Designing a Minibinder for a DUF3368 Protein

The target is a DUF3368 domain-containing protein from Anaerolineae, or possibly one domain of it.

Target sequence: MATGLVLVDNTVLTNYALIARPDLVTDLRGVEFATTPEVMAEYQAGVTGRGMPVAVWDSLPQLTLNPAELRFADRLLPRLGRGERSCLAVAVHRQGAIACDDAVARREAQRLGLIVTGTIGILVVNIRQTRLTIADGNAILAGLIALGYRSPLADLSDLI

Its site combines nonpolar side chains, including V6, I115, V125 and L159, with arginines such as R29, R106 and R128. The binder is helical and 74 residues long.

Starting binder: MKEEQKEIIKKLLEEASEENPLEGLIETNRYINELFEENPDNSEEVRELVDALYEYGFAFFVEILARQAEEEEQ

In silico complex, binder last:
Amino acid sequence: MATGLVLVDNTVLTNYALIARPDLVTDLRGVEFATTPEVMAEYQAGVTGRGMPVAVWDSLPQLTLNPAELRFADRLLPRLGRGERSCLAVAVHRQGAIACDDAVARREAQRLGLIVTGTIGILVVNIRQTRLTIADGNAILAGLIALGYRSPLADLSDLI
Amino acid sequence: MKEEQKEIIKKLLEEASEENPLEGLIETNRYINELFEENPDNSEEVRELVDALYEYGFAFFVEILARQAEEEEQ
Repeated sequence: MATGLVLVDNTVLTNYALIARPDLVTDLRGVEFATTPEVMAEYQAGVTGRGMPVAVWDSLPQLTLNPAELRFADRLLPRLGRGERSCLAVAVHRQGAIACDDAVARREAQRLGLIVTGTIGILVVNIRQTRLTIADGNAILAGLIALGYRSPLADLSDLI
Repeated sequence: MKEEQKEIIKKLLEEASEENPLEGLIETNRYINELFEENPDNSEEVRELVDALYEYGFAFFVEILARQAEEEEQ
């Protein structure tokens, strides 16, 4: 049975921190976002070098992998980062979804049968739950693209 | 991705939202994975479109769970 659990990786956390909108991840109804200590270690290393605040994600739960999940993560392809492997392992074992933007990680999640989302899907859900207008979402997306996010779309309206 | 494949995905997602929400989303995810396997020489354009359709499927998933949570509160 699928749960409302969504594992979020470093790329998605970084994007929402860069636009100063962690609330768009933490305040969604119907789902519970969480990450892992492995993801947070990657995030912290990246933000220390860039001067972004670490405390942005203090309210986001971190799920510690159990031994079966650790063994599963160790068997995943080495080209996946430690954070990505930890999220995949938890999502598989706890029947959760994954929020990630890296193409390799997304395809591995799809191969494993997981529901996959990312930066765009979180914007779409916020629009559908009326925390953002479509114009707000498109402005946020344009800002992320300007910062280097490789978006498949420039206009969210087709997904609403 | 071809227009007919997009329409199949949209139809599966509509069925998921009405009668068998979680199973319909699982079936939609399975169909999308099969499309990737059938098109091993995926262009970046096809990949971008399929990724967008995954985002649409996730939005339905969240909406279904949010409605279920609201109903349980009543």

All structures and binding effects here come from computation, not laboratory experiment. Each trial changes the template, meaning the best design so far, and "position" always refers to the binder.

Problem: Would E to A at position 48 and A to V at 66 weaken or strengthen binding?

Solution: Probably neither; the prediction is roughly equal. Position 48 lets go of target P152, while valine rests against target R29 as alanine does. The template stays.

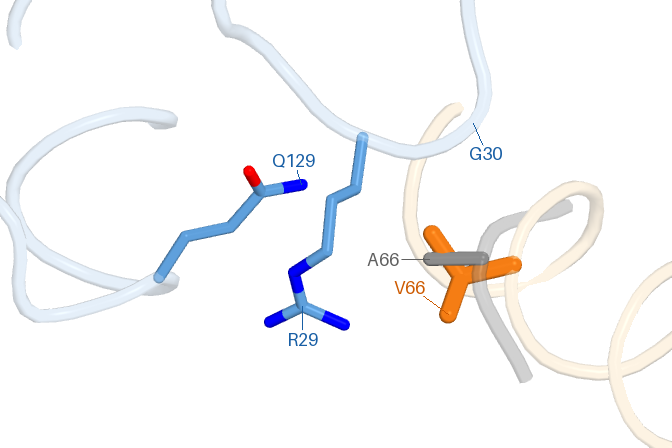
A to V at position 66 near target R29 and G30, with the old side chain gray, the new orange and target residues blue. The close-ups each come from a single predicted structure, whose polar contacts are dashed; the description keeps to bonds found in a majority of the models.

Problem: Identify the impact of E to D at position 48, E to M at 55, A to G at 66 and E to Y at 73.

Solution: Predicted binding decreases, and no reliable complex emerges. In the template, binder E55 forms a salt bridge with target R106 and hydrogen bonds to T117 and the G118 and G121 backbone. Methionine cannot replicate these, though any of the changes could contribute. None is kept.

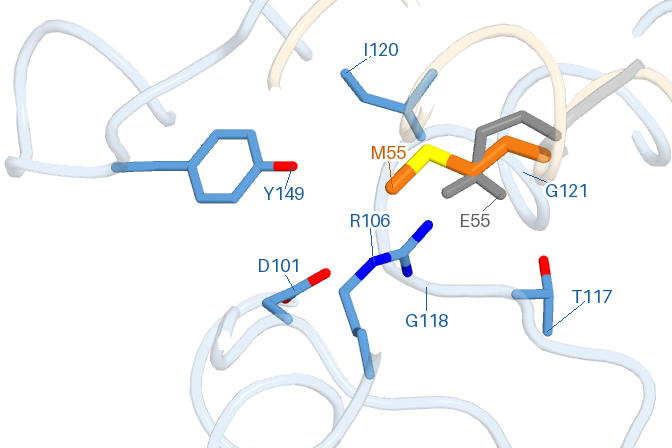
E to M at position 55 near target R106, T117 and G121.

Problem: Pick the word for binding with V to I at position 50 and A to Q at 69: stronger or weaker?

Solution: Much stronger, as predicted. Glutamine reaches the backbone of target G30, adding a hydrogen bond that alanine's side chain cannot make. Neither residue at 50 holds a target contact, so the new bond is a plausible, though unisolated, cause. This becomes the template.

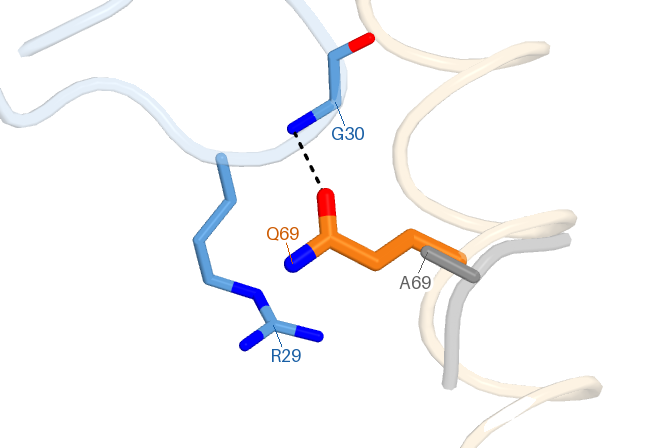
A to Q at position 69 near target R29 and G30.

Problem: Would E to T at position 55, Q to D at 68 and Q to H at 69 weaken or strengthen binding?

Solution: Neither, by prediction. Threonine trades glutamate's polar bonds for packing against target G121, V124 and L159, which may compensate. Histidine leans on target G30 without the hydrogen bond, and position 68 still only grazes target M1. The template stays.

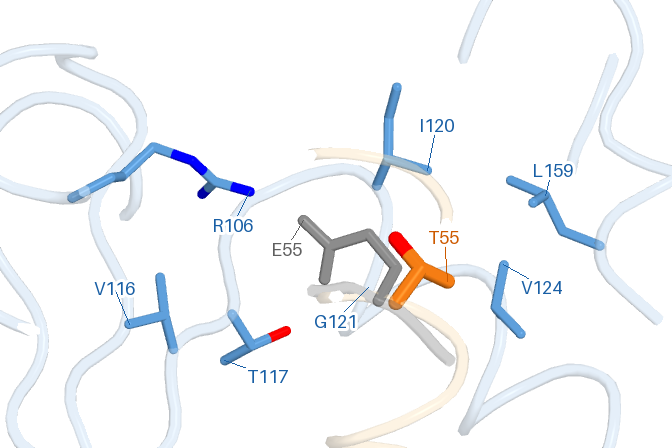
E to T at position 55 near target R106, V124 and L159.

Problem: What is the impact of Y to T at position 54 and F to Y at 58?

Solution: Predicted binding falls sharply, leaving no dependable pose. The template's Y54 lies against target R106, Q110 and V116, and its F58 nestles among target V6, I115, T117 and V125. Burying a hydroxyl in that largely nonpolar pocket may be costly, but the changes are not separated. Both are dropped.

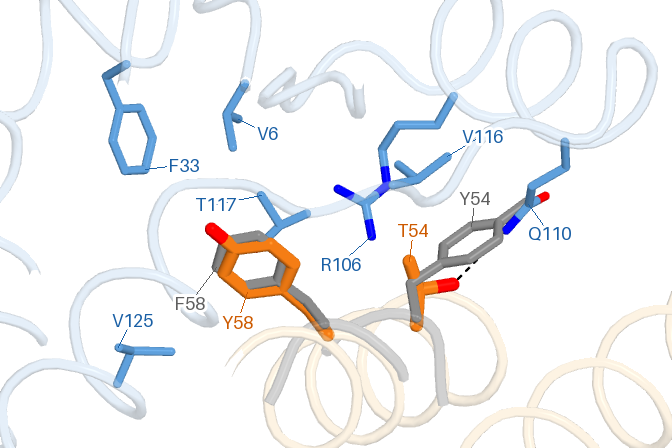
Y to T at position 54 and F to Y at 58 near target V6, Q110 and V125.

Problem: Stronger or weaker, with E to H at position 55 and A to Y at 59?

Solution: Far weaker in the prediction, with no trustworthy placement. Histidine lacks glutamate's negative charge, and tyrosine may crowd the spot where alanine meets target R128. The template stays.

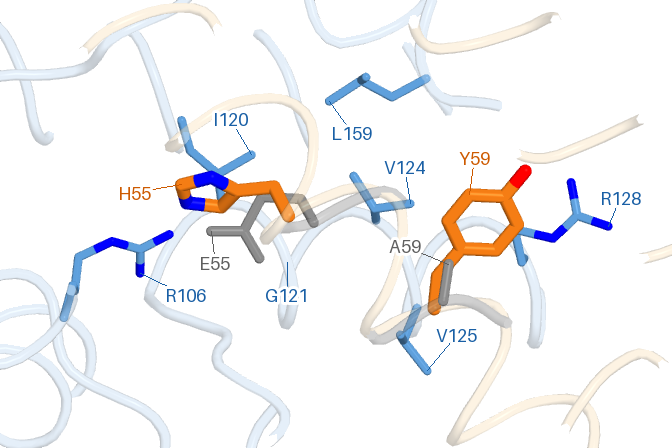
E to H at position 55 and A to Y at 59 near target R106 and R128.

Problem: Would F to L at position 36, E to Y at 44 and E to D at 55 weaken or strengthen binding?

Solution: Weaken it greatly, most likely. The shorter aspartate keeps hydrogen bonds to target T117 and G121 but loses the R106 salt bridge. Position 44 loses its bridge to target R150, and position 36 leaves target R107 and Q110. The losses may add up, and nothing carries forward.

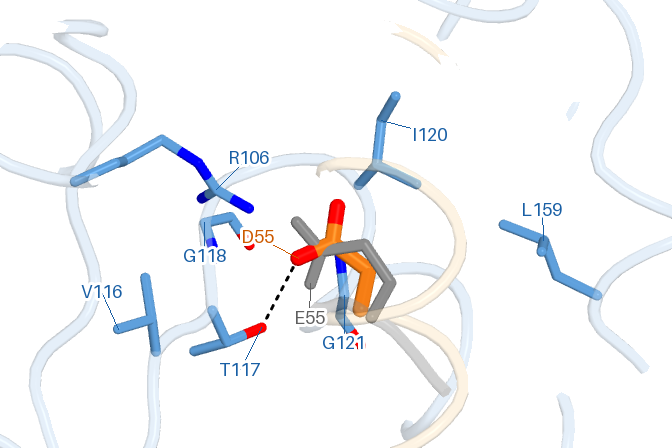
E to D at position 55 near target R106 and T117.

Problem: Identify the impact of K to L at position 2, F to E at 36, E to K at 48 and F to L at 60.

Solution: Predicted binding is essentially unaffected. Position 36 goes from covering target R107 and Q110 to brushing Q110, so its ring seems dispensable. Lysine at 48 lies against target P152, while positions 2 and 60 have no lasting contacts. The template stays.

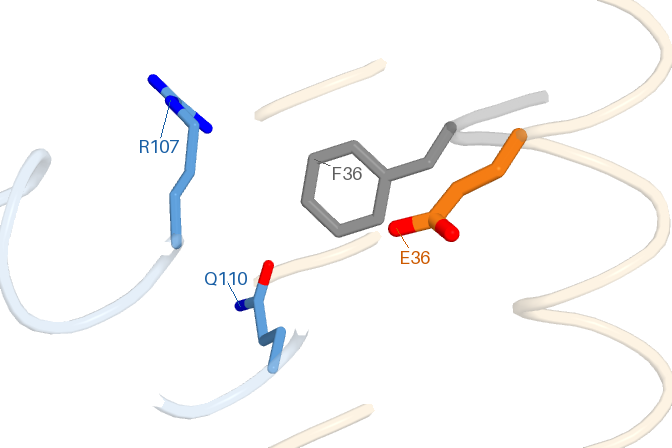
F to E at position 36 near target R107 and Q110.

Problem: Stronger or weaker, with F to S at position 36 and A to V at 52?

Solution: Neither; the two are modelled as about equal. Serine replaces ring packing with a hydrogen bond to target Q110. Valine reaches target P152, L153 and L159, where alanine only skims L159. The template stays.

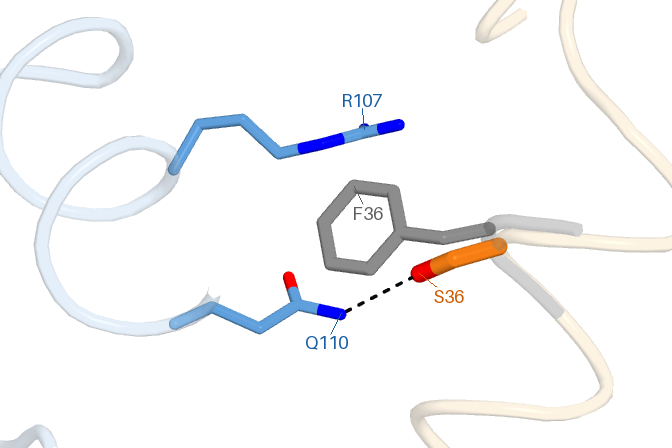
F to S at position 36 near target R107 and Q110.

Problem: Would E to K at position 14, R to N at 47, A to I at 52 and Y to S at 54 weaken or strengthen binding?

Solution: Strengthen it, most likely. Asparagine removes a positive charge near target R150 and settles against R107, while binder D51 gains a salt bridge to that arginine. Serine hydrogen bonds to target Q110 and retains the V116 contact. Isoleucine lightly touches target L153 and L159; position 14 has no stable contact. Reduced repulsion may help, though no change is isolated. All enter the template.

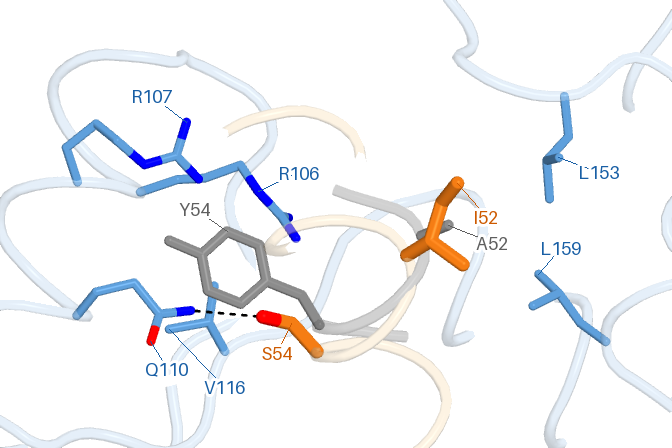
A to I at position 52 and Y to S at 54 near target Q110, V116 and L153.

Problem: What is the impact of N to Q at position 29, D to P at 41 and A to V at 66?

Solution: Predicted binding decreases steeply. Positions 29 and 41 hold no target contact before or after, and valine still meets target R29, as in trial 1. These contacts leave the drop unexplained; proline might distort the binder's loop. The template stays.

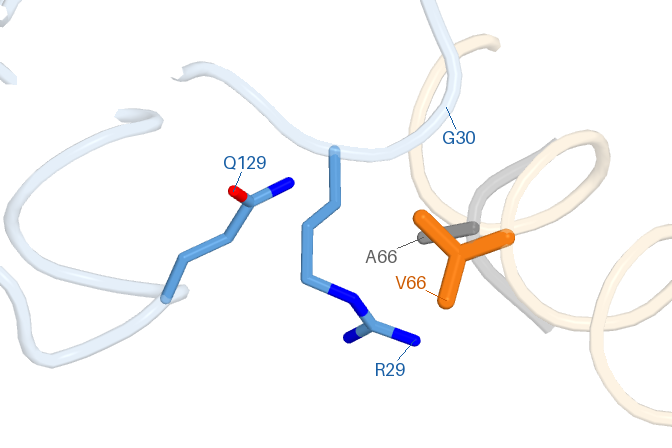
A to V at position 66 near target R29, G30 and Q129.

Problem: Stronger or weaker, with T to G at position 28 and E to D at 63?

Solution: Much weaker, as computed. Yet aspartate gains a salt bridge to target R128 that the template's glutamate lacks. Position 28 makes no lasting target contact, but glycine could destabilize the binder's second helix. Neither change is kept.

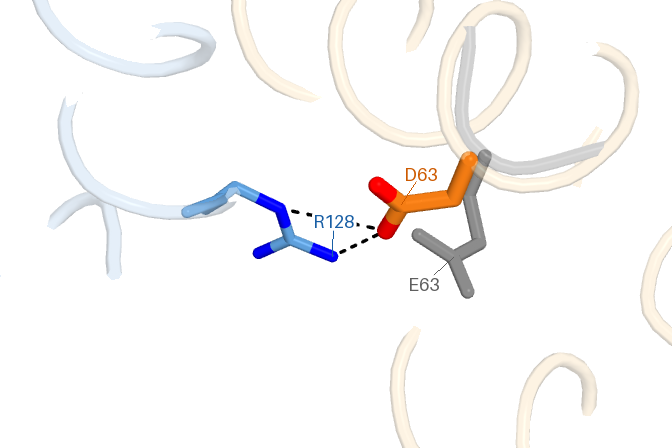
E to D at position 63 near target R128.

Problem: Would F to L at position 36, Y to L at 56 and E to D at 63 weaken or strengthen binding?

Solution: Strengthen it, by prediction. Aspartate again pairs with target R128, pointing to glycine as the previous trial's liability. Leucine at 36 loosens contact with target R107, Q110 and R111. Leucine at 56 gives up a hydrogen bond to the target D158 backbone and only brushes L159, which binder I9 and L13 now reach, perhaps given more room. Together these changes make the new template.

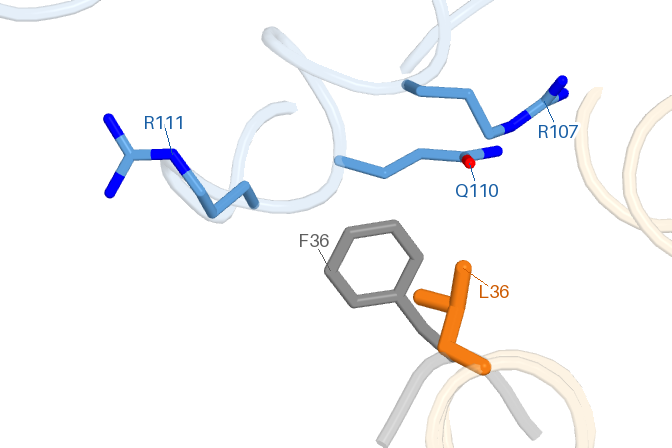
F to L at position 36 near target R107, Q110 and R111.

Problem: Identify the impact of E to N at position 55 and F to Q at 58.

Solution: Predicted binding drops heavily. Asparagine loses the bonds to target R106 and T117, and polar glutamine loses the ring's contacts with target V6 and V125. Either could explain it. The template stays.

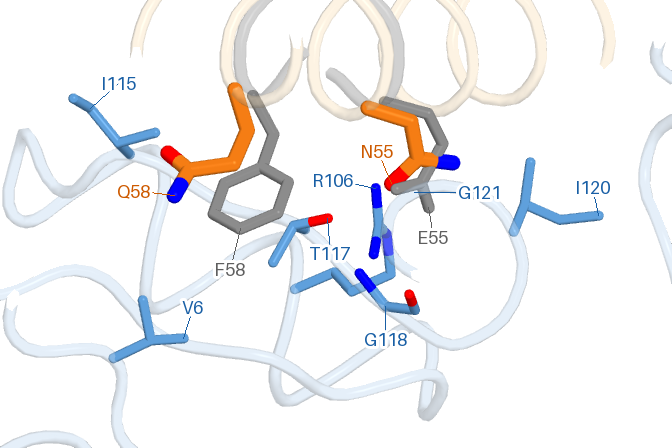
E to N at position 55 and F to Q at 58 near target V6, R106 and T117.

Problem: Stronger or weaker, with M to R at position 1, E to N at 48, I to K at 50 and A to I at 59?

Solution: Far weaker, in the model. Position 1 leaves target D158, and binder I9 and L13 leave target L159. Asparagine still meets target P152, lysine brings positive charge against R107, and isoleucine adds bulk against V124. Repulsion or crowding may contribute. None is kept.

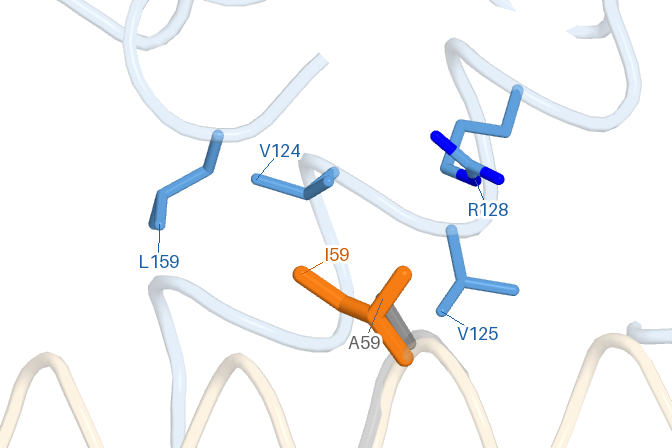
A to I at position 59 near target V124 and R128.

Problem: Would E to Y at position 55 and F to M at 58 weaken or strengthen binding?

Solution: Weaken it substantially, most likely. Tyrosine exchanges glutamate's polar bonds for packing on target L153 and L159, and methionine keeps much of the ring's pocket but loses target I115. The binder shifts, suggesting a poorer fit. The template stays.

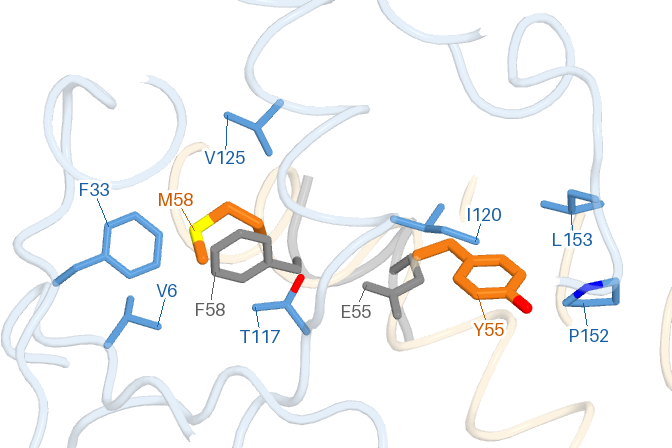
E to Y at position 55 and F to M at 58 near target V6, I120 and L153.

The best design comes from trial 13 and also carries the changes of trials 3 and 10. It is predicted to bind far better than the start, with a confidently modelled interface.

Final binder: MKEEQKEIIKKLLKEASEENPLEGLIETNRYINELLEENPDNSEEVNELIDILSELGFAFFVDILARQQEEEEQ

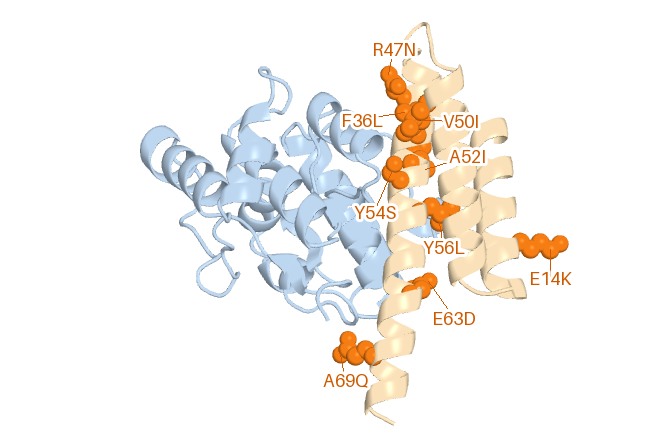
The final complex, with the target pale blue, the binder pale orange and side chains differing from the start as orange spheres.

What does this target want? The predictions favor an interface carried by the binder's third helix, with phenylalanine at 58 and valine at 62 against the nonpolar patch around target V125. They favor glutamate at 55, for target R106 and the nearby backbone; only the variant with threonine there holds level. Acids at 51, 63 and 73 meet target arginines, serine at 54 and glutamine at 69 supply hydrogen bonds, and nonpolar residues at 9, 13 and 52 cover the region around target L153 and L159. Position 36 appears tolerant.

With the caution that changes always come in groups, the predictions argue against replacing F58, enlarging A59, putting positive charge near target R107, and introducing glycine into the binder's helices.